Q: The target is the UPF0178 protein EAH89_14120 from Roseomonas, possibly just one domain of it: MSAPHLYVDGDACPVRDEAFRVAERHGLPVTVVANGSRGVRLPDWVRRVIVADGPDVADDWIADSIRPGDICVTADIPLASRCLAAGGHAVSPSGKVWDTTNIGQALAGREISRHMREVTNGQTRHSSFSADNRSRFLQALETTVQRAMRGPAPPPPAMPDFFSD

The starting design is a minibinder of 86 residues: MSREERIRILEEWLERGMRELEEALERGDSPVEYYYFLMYQIGTIIQALGELYPEEERERKARERLKEYLRLYEKVKAEVKRQERQ

Backbone model:
Amino acid sequence: MSAPHLYVDGDACPVRDEAFRVAERHGLPVTVVANGSRGVRLPDWVRRVIVADGPDVADDWIADSIRPGDICVTADIPLASRCLAAGGHAVSPSGKVWDTTNIGQALAGREISRHMREVTNGQTRHSSFSADNRSRFLQALETTVQRAMRGPAPPPPAMPDFFSD
Amino acid sequence: MSREERIRILEEWLERGMRELEEALERGDSPVEYYYFLMYQIGTIIQALGELYPEEERERKARERLKEYLRLYEKVKAEVKRQERQ
Repeated sequence: MSAPHLYVDGDACPVRDEAFRVAERHGLPVTVVANGSRGVRLPDWVRRVIVADGPDVADDWIADSIRPGDICVTADIPLASRCLAAGGHAVSPSGKVWDTTNIGQALAGREISRHMREVTNGQTRHSSFSADNRSRFLQALETTVQRAMRGPAPPPPAMPDFFSD
Repeated sequence: MSREERIRILEEWLERGMRELEEALERGDSPVEYYYFLMYQIGTIIQALGELYPEEERERKARERLKEYLRLYEKVKAEVKRQERQ
């Protein structure tokens, strides 16, 4: 079959360029899914999918498209869990690798943490995305790609080119 | 205690936890914290099983458990929304 397909949740993803570098090195097709074009330029080899505005529309598109062996880059734990249930892989922009055994605890923990902030009027902490986060993401994605390439075959490669203009 | 026996015990606790969560959802009179508590317990058991399942079965069994878990998660989300309307 063909190489794993890489899905990126949102064109504002902070590690978008890092994901492209890893994918290009391994020859992986990439799709970026977003709910609007904001003038962000993508490499010509990267597919852009624009979905309608609305809660979960991009998430649903990715979860419906992902095949066993594909990879999703997302910070959204519910989307990551759907991707894993479908046989795919999930990595967060911060470099957390999700798997079928750890994602349930993460879902519950996310809900508990959100609830506790609401009950206690908890503070919102501001943190910037750092170079350390990018390094962790690169390592996590590289490892995930290598695992995916050993697993079940991804969707077929893109059809032959149309260049001959 | 053998690994197989540990797995059987944890699967029994998992089934009991999932049953309790489903029963609480049917009653509809539990505080939101109780649903999240049960979800956390269930998730913890699933993670422990994932470390104990034989490697050749691990992915298949862990995915089955995740699918069951996600069905319950959707029911919890629906119940939390119902309580917020009231």

Where do they meet?

A: The binder's second and third helices lie against a mostly helical patch of the target, spanning Ser81 to Gly87 and Thr100 to around His115. It mixes small and nonpolar residues, such as Ala85, Gly104, Leu107 and Ile112, with polar ones, such as Gln105 and Glu111. All structures and binding outcomes here are computed, not measured.

Q: What happens with tyrosine in place of Leu66, on the binder's third helix?

A: Computed binding goes down sharply, and the starting design stays. Leu66 nestles among the target's Leu84, Ala85, Thr100 and Ile103. The larger tyrosine probably does not fit there, though the variant has no reliably predicted placement from which to read contacts.

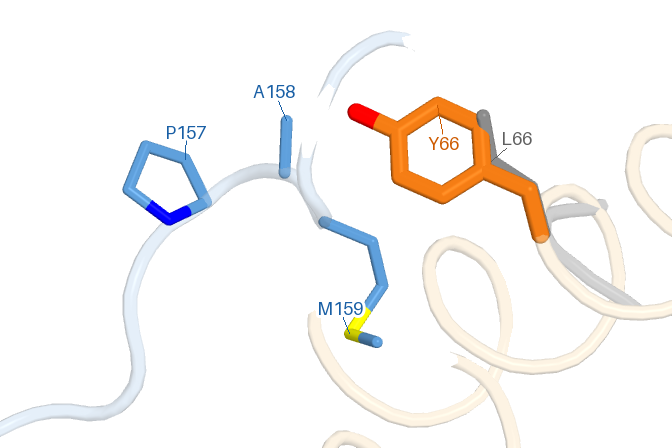
Tyrosine (orange) in place of Leu66 (gray), with the old binder laid onto the new pose and target residues Pro157, Ala158 and Met159 in blue. Dashes in these pictures mark polar contacts in a single prediction; the description keeps to bonds found in a majority of the models.

Q: And lysine in place of Val32, on the second helix?

A: This variant is expected to be a weaker binder, so valine remains. Val32 rests against the target's His115, whereas lysine forms a salt bridge with the target's Glu118. The charge pair apparently does not repay the lost packing.

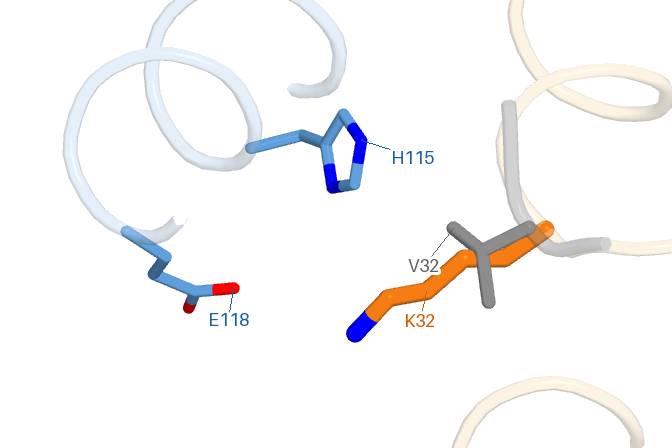
Lysine in place of Val32, with target residues His115 and Glu118.

Q: What about asparagine in place of Leu70, on the third helix?

A: Computed binding drops steeply, and the substitution is discarded. Leu70 touches the target's Ser81, while the variant cannot be placed with confidence. Asparagine is polar and less suited to helices, so it may undermine both the contact and the helix presenting it.

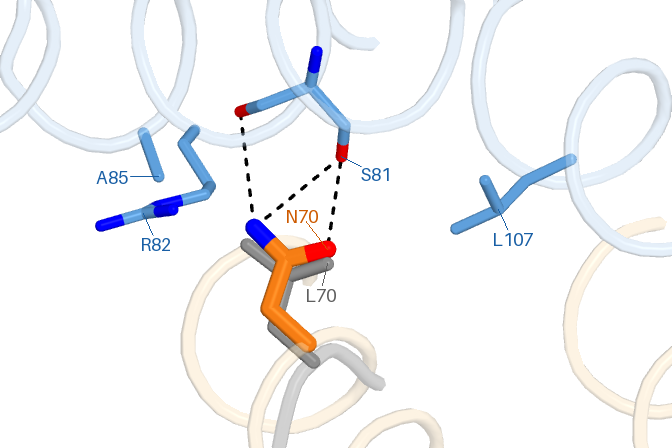
Asparagine in place of Leu70, with target residues Ser81, Arg82, Ala85 and Leu107.

Q: Next door, how does phenylalanine in place of Tyr69 fare?

A: Computed binding goes up, making this the best design so far. Removing the hydroxyl costs a hydrogen bond to the backbone of the target's Gly104, but the ring still covers that glycine and now reaches Leu107 too. The binder's Ala62 also gains contact with the target's Thr100. This spot seems to prefer a wholly nonpolar ring.

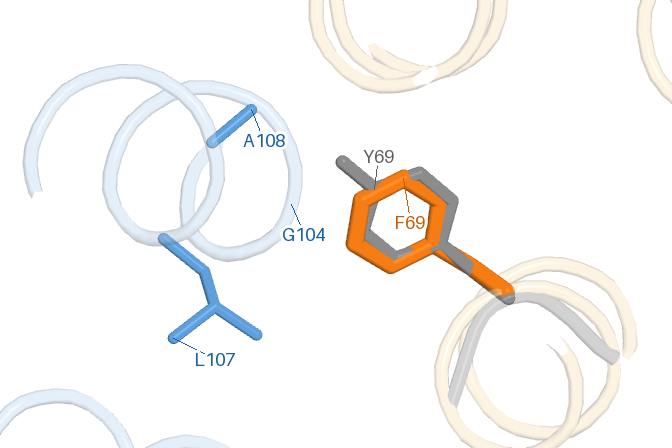
Phenylalanine in place of Tyr69, with target residues Gly104, Leu107 and Ala108.

Q: With Phe69 carried forward, what does glutamate in place of Gln47 do on the second helix?

A: It lowers computed binding, so glutamine stays. Both side chains lie against the target's Thr101 and Asn102, and the variant even adds a hydrogen bond between its backbone and that of Thr101. The contacts do not explain the loss, though partly burying a charge could be costly.

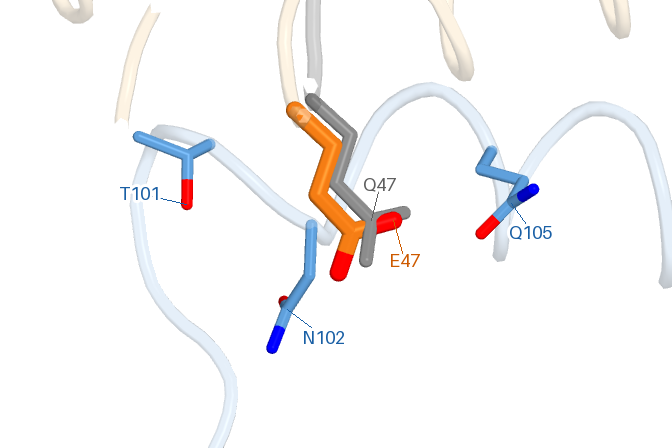
Glutamate in place of Gln47, with target residues Thr101, Asn102 and Gln105.

Q: And serine in place of Ala62, on the third helix?

A: A stronger binder is expected, and it becomes the best design so far. Serine sits against the target's Thr100 as alanine does, and the binder's Arg63 now touches that threonine too. A small polar side chain may suit this loop, although no new hydrogen bond appears.

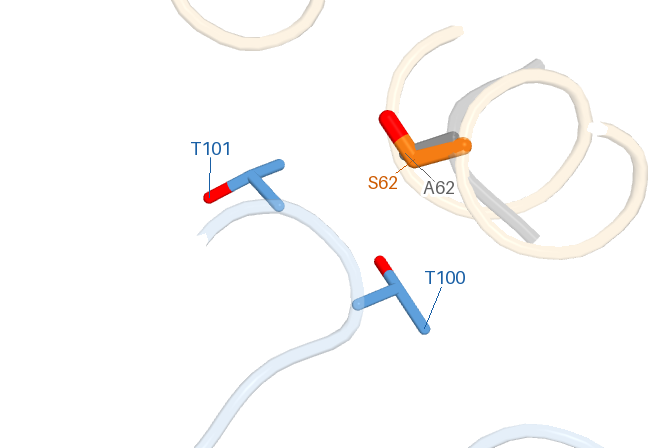
Serine in place of Ala62, with target residues Thr100 and Thr101.

Q: Building on Ser62 and Phe69, what comes of alanine in place of Gly43, on the second helix?

A: Computed binding is about the same, and glycine is retained. Gly43 only grazes the target's Thr101, Gly104 and Gln105, while alanine packs against the last two. Losses elsewhere may offset this: the binder's Gln47 leaves the target's Asn102, and the target's Thr100 loses both its contact with binder Arg63 and a hydrogen bond from binder Glu59.

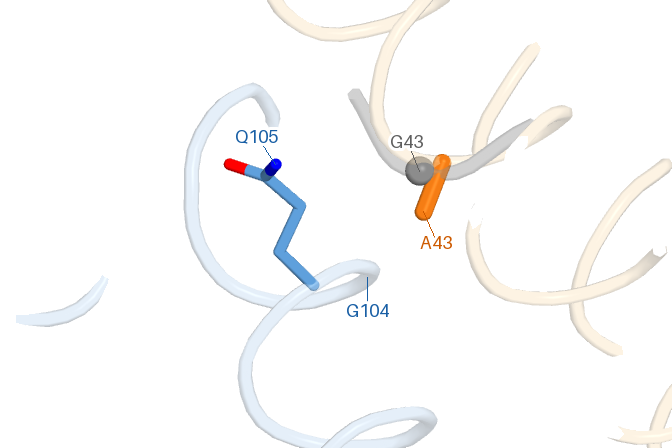
Alanine in place of Gly43, with target residues Gly104 and Gln105.

Q: What about phenylalanine in place of Tyr73, on the third helix?

A: Computed binding goes down, so tyrosine stays. The ring still meets the target's Leu107 and Glu111 but can no longer hydrogen-bond to that glutamate. The binder's Met39 also loses the target's Ala108, and its Glu59 and Arg63 lose the target's Thr100. Unlike the hydroxyl at position 69, this one has a charged partner, which may be why it is worth having.

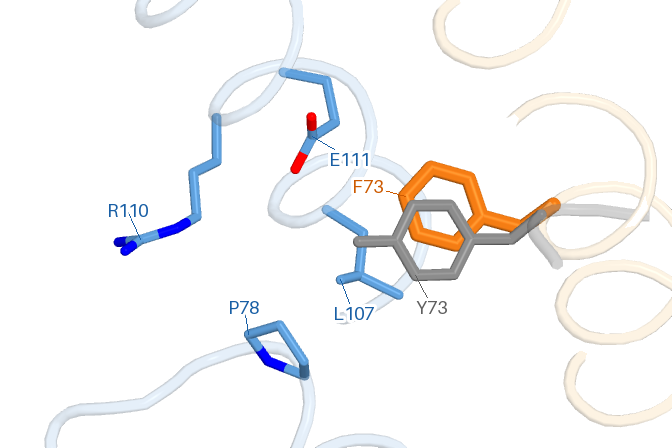
Phenylalanine in place of Tyr73, with target residues Pro78, Leu107, Arg110 and Glu111.

Q: On the second helix, how does threonine in place of Tyr40 do?

A: There is little change in computed binding, and the variant is not kept. Tyr40 hydrogen-bonds to the target's Gln105 and lies across Gln105, Ala108 and Ile112, whereas threonine merely brushes the last two. Binder residues Val32, Arg63 and Phe69 also lose target His115, Thr100 and Leu107, respectively. The contacts leave this tolerance unexplained.

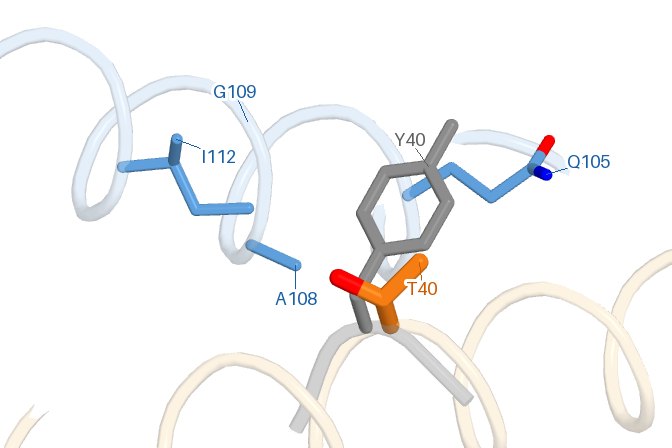
Threonine in place of Tyr40, with target residues Gln105, Ala108, Gly109 and Ile112.

Q: And asparagine in place of Arg63, on the third helix?

A: This is expected to be a much weaker binder, so arginine remains. Arg63 stretches across the target's Ala85, Gly87 and Thr100, while asparagine trades that packing for a hydrogen bond to the backbone of target Leu84. The bond from binder Glu59 to target Thr100 disappears, as does a presumably unfavorable approach of binder Glu84 to target Glu118. Arginine's reach seems to matter more than either apparent gain.

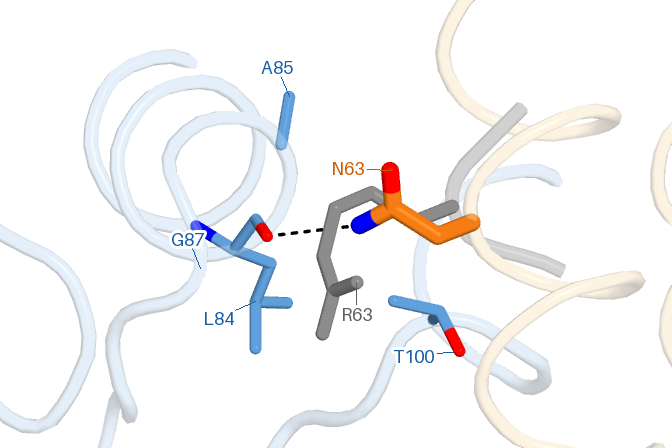
Asparagine in place of Arg63, with target residues Leu84, Ala85, Gly87 and Thr100.

Q: What does asparagine in place of the binder's Tyr40 do?

A: Computed binding holds roughly steady, and the best design so far is unchanged. Asparagine touches only the target's Ile112, giving up Ala108 and the hydrogen bond and packing with Gln105. This again suggests that tyrosine's contacts bring little net benefit.

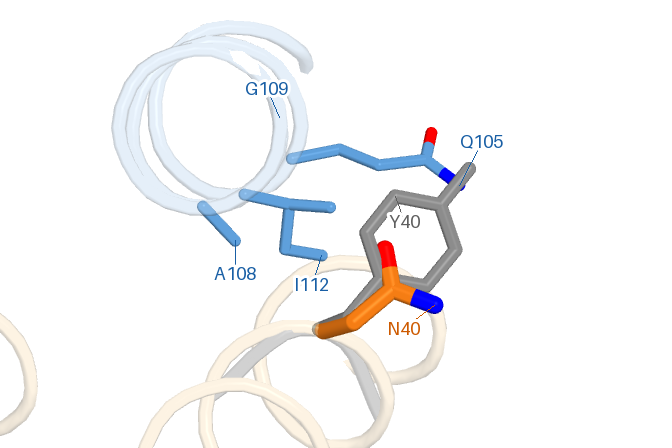
Asparagine in place of Tyr40, with target residues Gln105, Ala108, Gly109 and Ile112.

Q: How about leucine in place of Glu33, on the second helix?

A: Computed binding rises, giving a new best design so far. Glu33 touches and hydrogen-bonds to the target's His115. Leucine gives up the bond but keeps the packing and extends it to the target's Met116, while the binder's Phe37 picks up the target's Ile112. The broader nonpolar contact plausibly outweighs both that bond and another that is lost, from binder Glu59 to target Thr100.

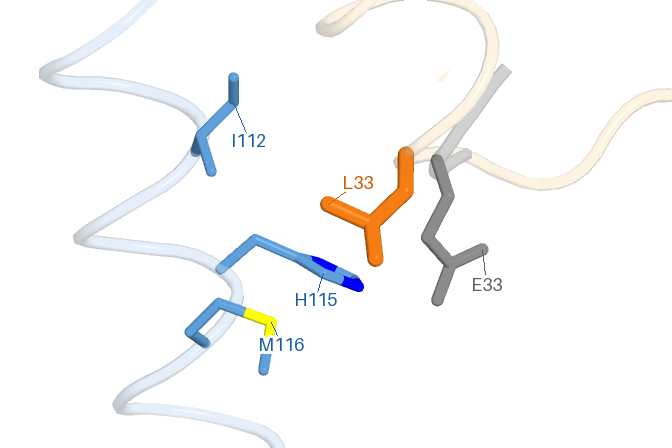
Leucine in place of Glu33, with target residues Ile112, His115 and Met116.

Q: With Leu33 joining Ser62 and Phe69, what follows from methionine in place of Glu56, on the third helix?

A: The variant is expected to bind about as well, and it is not carried forward. Glu56 has no consistent contact with the target, while methionine reaches Pro155 and Pro156 in the target's proline-rich tail. That stretch may be too mobile to offer much grip.

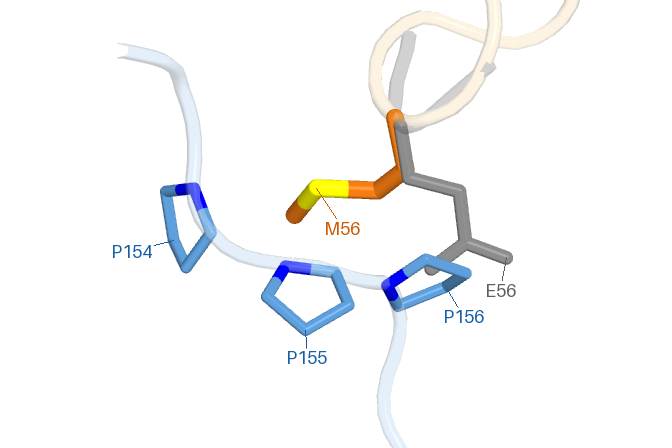
Methionine in place of Glu56, with target residues Pro154, Pro155 and Pro156.

Q: And histidine in place of Tyr36, on the second helix?

A: Computed binding falls, so tyrosine is kept. Tyr36 spans the target's Glu111, Ile112 and His115, but histidine reaches only the first two, and the binder's Met39 loses the target's Ala108. The smaller, more polar ring probably covers this helical face less well.

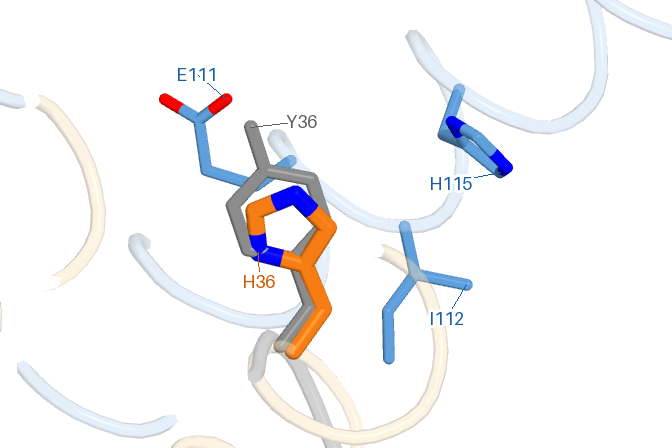
Histidine in place of Tyr36, with target residues Glu111, Ile112 and His115.

Q: What happens with isoleucine in place of the binder's Tyr73?

A: A far weaker binder is expected, and the variant is set aside. Isoleucine keeps the target's Leu107 but loses both the packing and the hydrogen bond with Glu111. Phenylalanine, on an earlier design, keeps that packing and suffers less, which suggests that ring and hydroxyl each contribute.

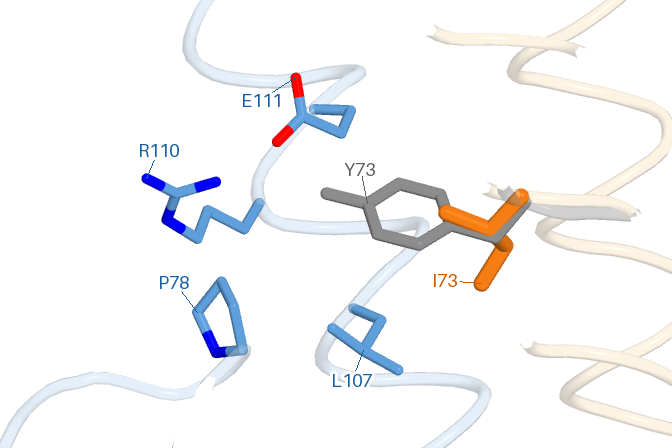
Isoleucine in place of Tyr73, with target residues Pro78, Leu107, Arg110 and Glu111.

Q: What about tyrosine in place of Phe69, restoring the binder's original residue?

A: Computed binding goes down, so phenylalanine stays. The hydrogen bond to the backbone of the target's Gly104 returns, but contact with its Leu107 goes. Binder residues Tyr36, Met39 and Gln47 also part from target His115, Ala108 and Asn102, respectively. Accommodating the hydroxyl may shift the binder at the expense of packing.

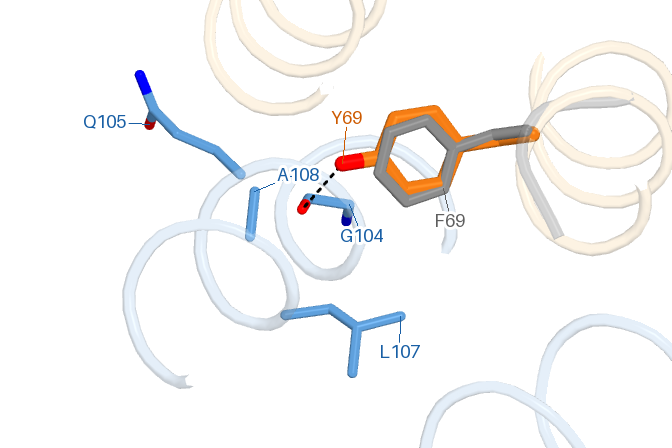
Tyrosine in place of Phe69, with target residues Gly104, Gln105, Leu107 and Ala108.

Q: And phenylalanine in place of the binder's Tyr40?

A: Computed binding is essentially unchanged, and tyrosine remains. Both rings cover the target's Gln105, Ala108, Gly109 and Ile112. Only the hydrogen bond to Gln105 is lost, and it appears dispensable, as it does with threonine and asparagine.

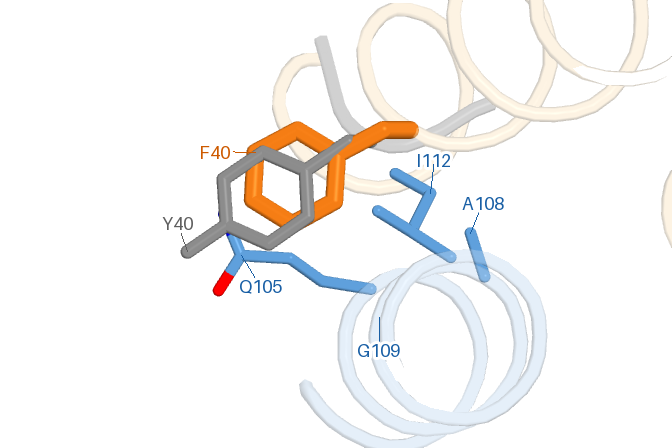
Phenylalanine in place of Tyr40, with target residues Gln105, Ala108, Gly109 and Ile112.

Q: Which design is best overall?

A: The one with leucine in place of Glu33, serine in place of Ala62 and phenylalanine in place of Tyr69. It is expected to be a much stronger binder than the starting design, and its interface is predicted with confidence.

Its sequence is: MSREERIRILEEWLERGMRELEEALERGDSPVLYYYFLMYQIGTIIQALGELYPEEERERKSRERLKEFLRLYEKVKAEVKRQERQ

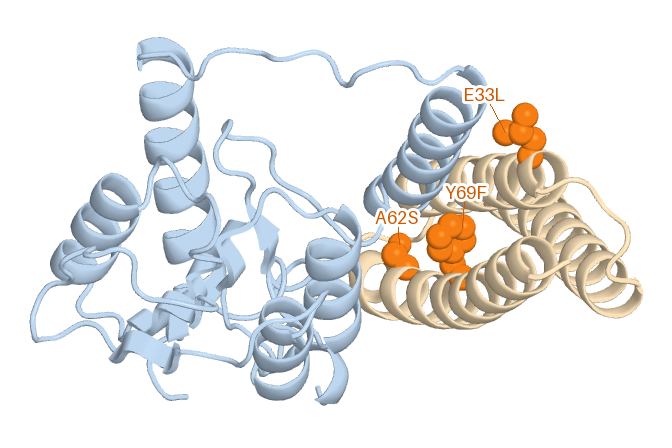
The whole final complex, with the target in pale blue, the binder in pale orange and the substituted side chains Leu33, Ser62 and Phe69 as orange spheres.

Q: So what does this target want from a binder?

A: On the binder's third helix, the predictions favor a long arginine at 63 and leucines at 66 and 70, against the target's stretch from Ser81 to Gly87. They also favor tyrosine at 73, offering both ring and hydroxyl to the target's Glu111. These positions seem to carry the interface, since the largest computed losses come from asparagine at 63 or 70, a bulky tyrosine at 66 and isoleucine at 73. Nearby, phenylalanine at 69 suits the target's Gly104 and Leu107 better than tyrosine does, and serine at 62 is preferred to alanine beside the target's Thr100.

On the second helix, they favor packing around the target's Ile112, His115 and Met116, supplied by nonpolar Val32 and Leu33 and the large ring of Tyr36. They argue against lysine at 32, glutamate at 33 or 47, and histidine at 36. Binder position 40 tolerates varied side chains, and extra contacts from 43 or 56 bring no clear gain. Overall, the predictions favor preserving close packing and do not reward trading it for a new hydrogen bond or salt bridge.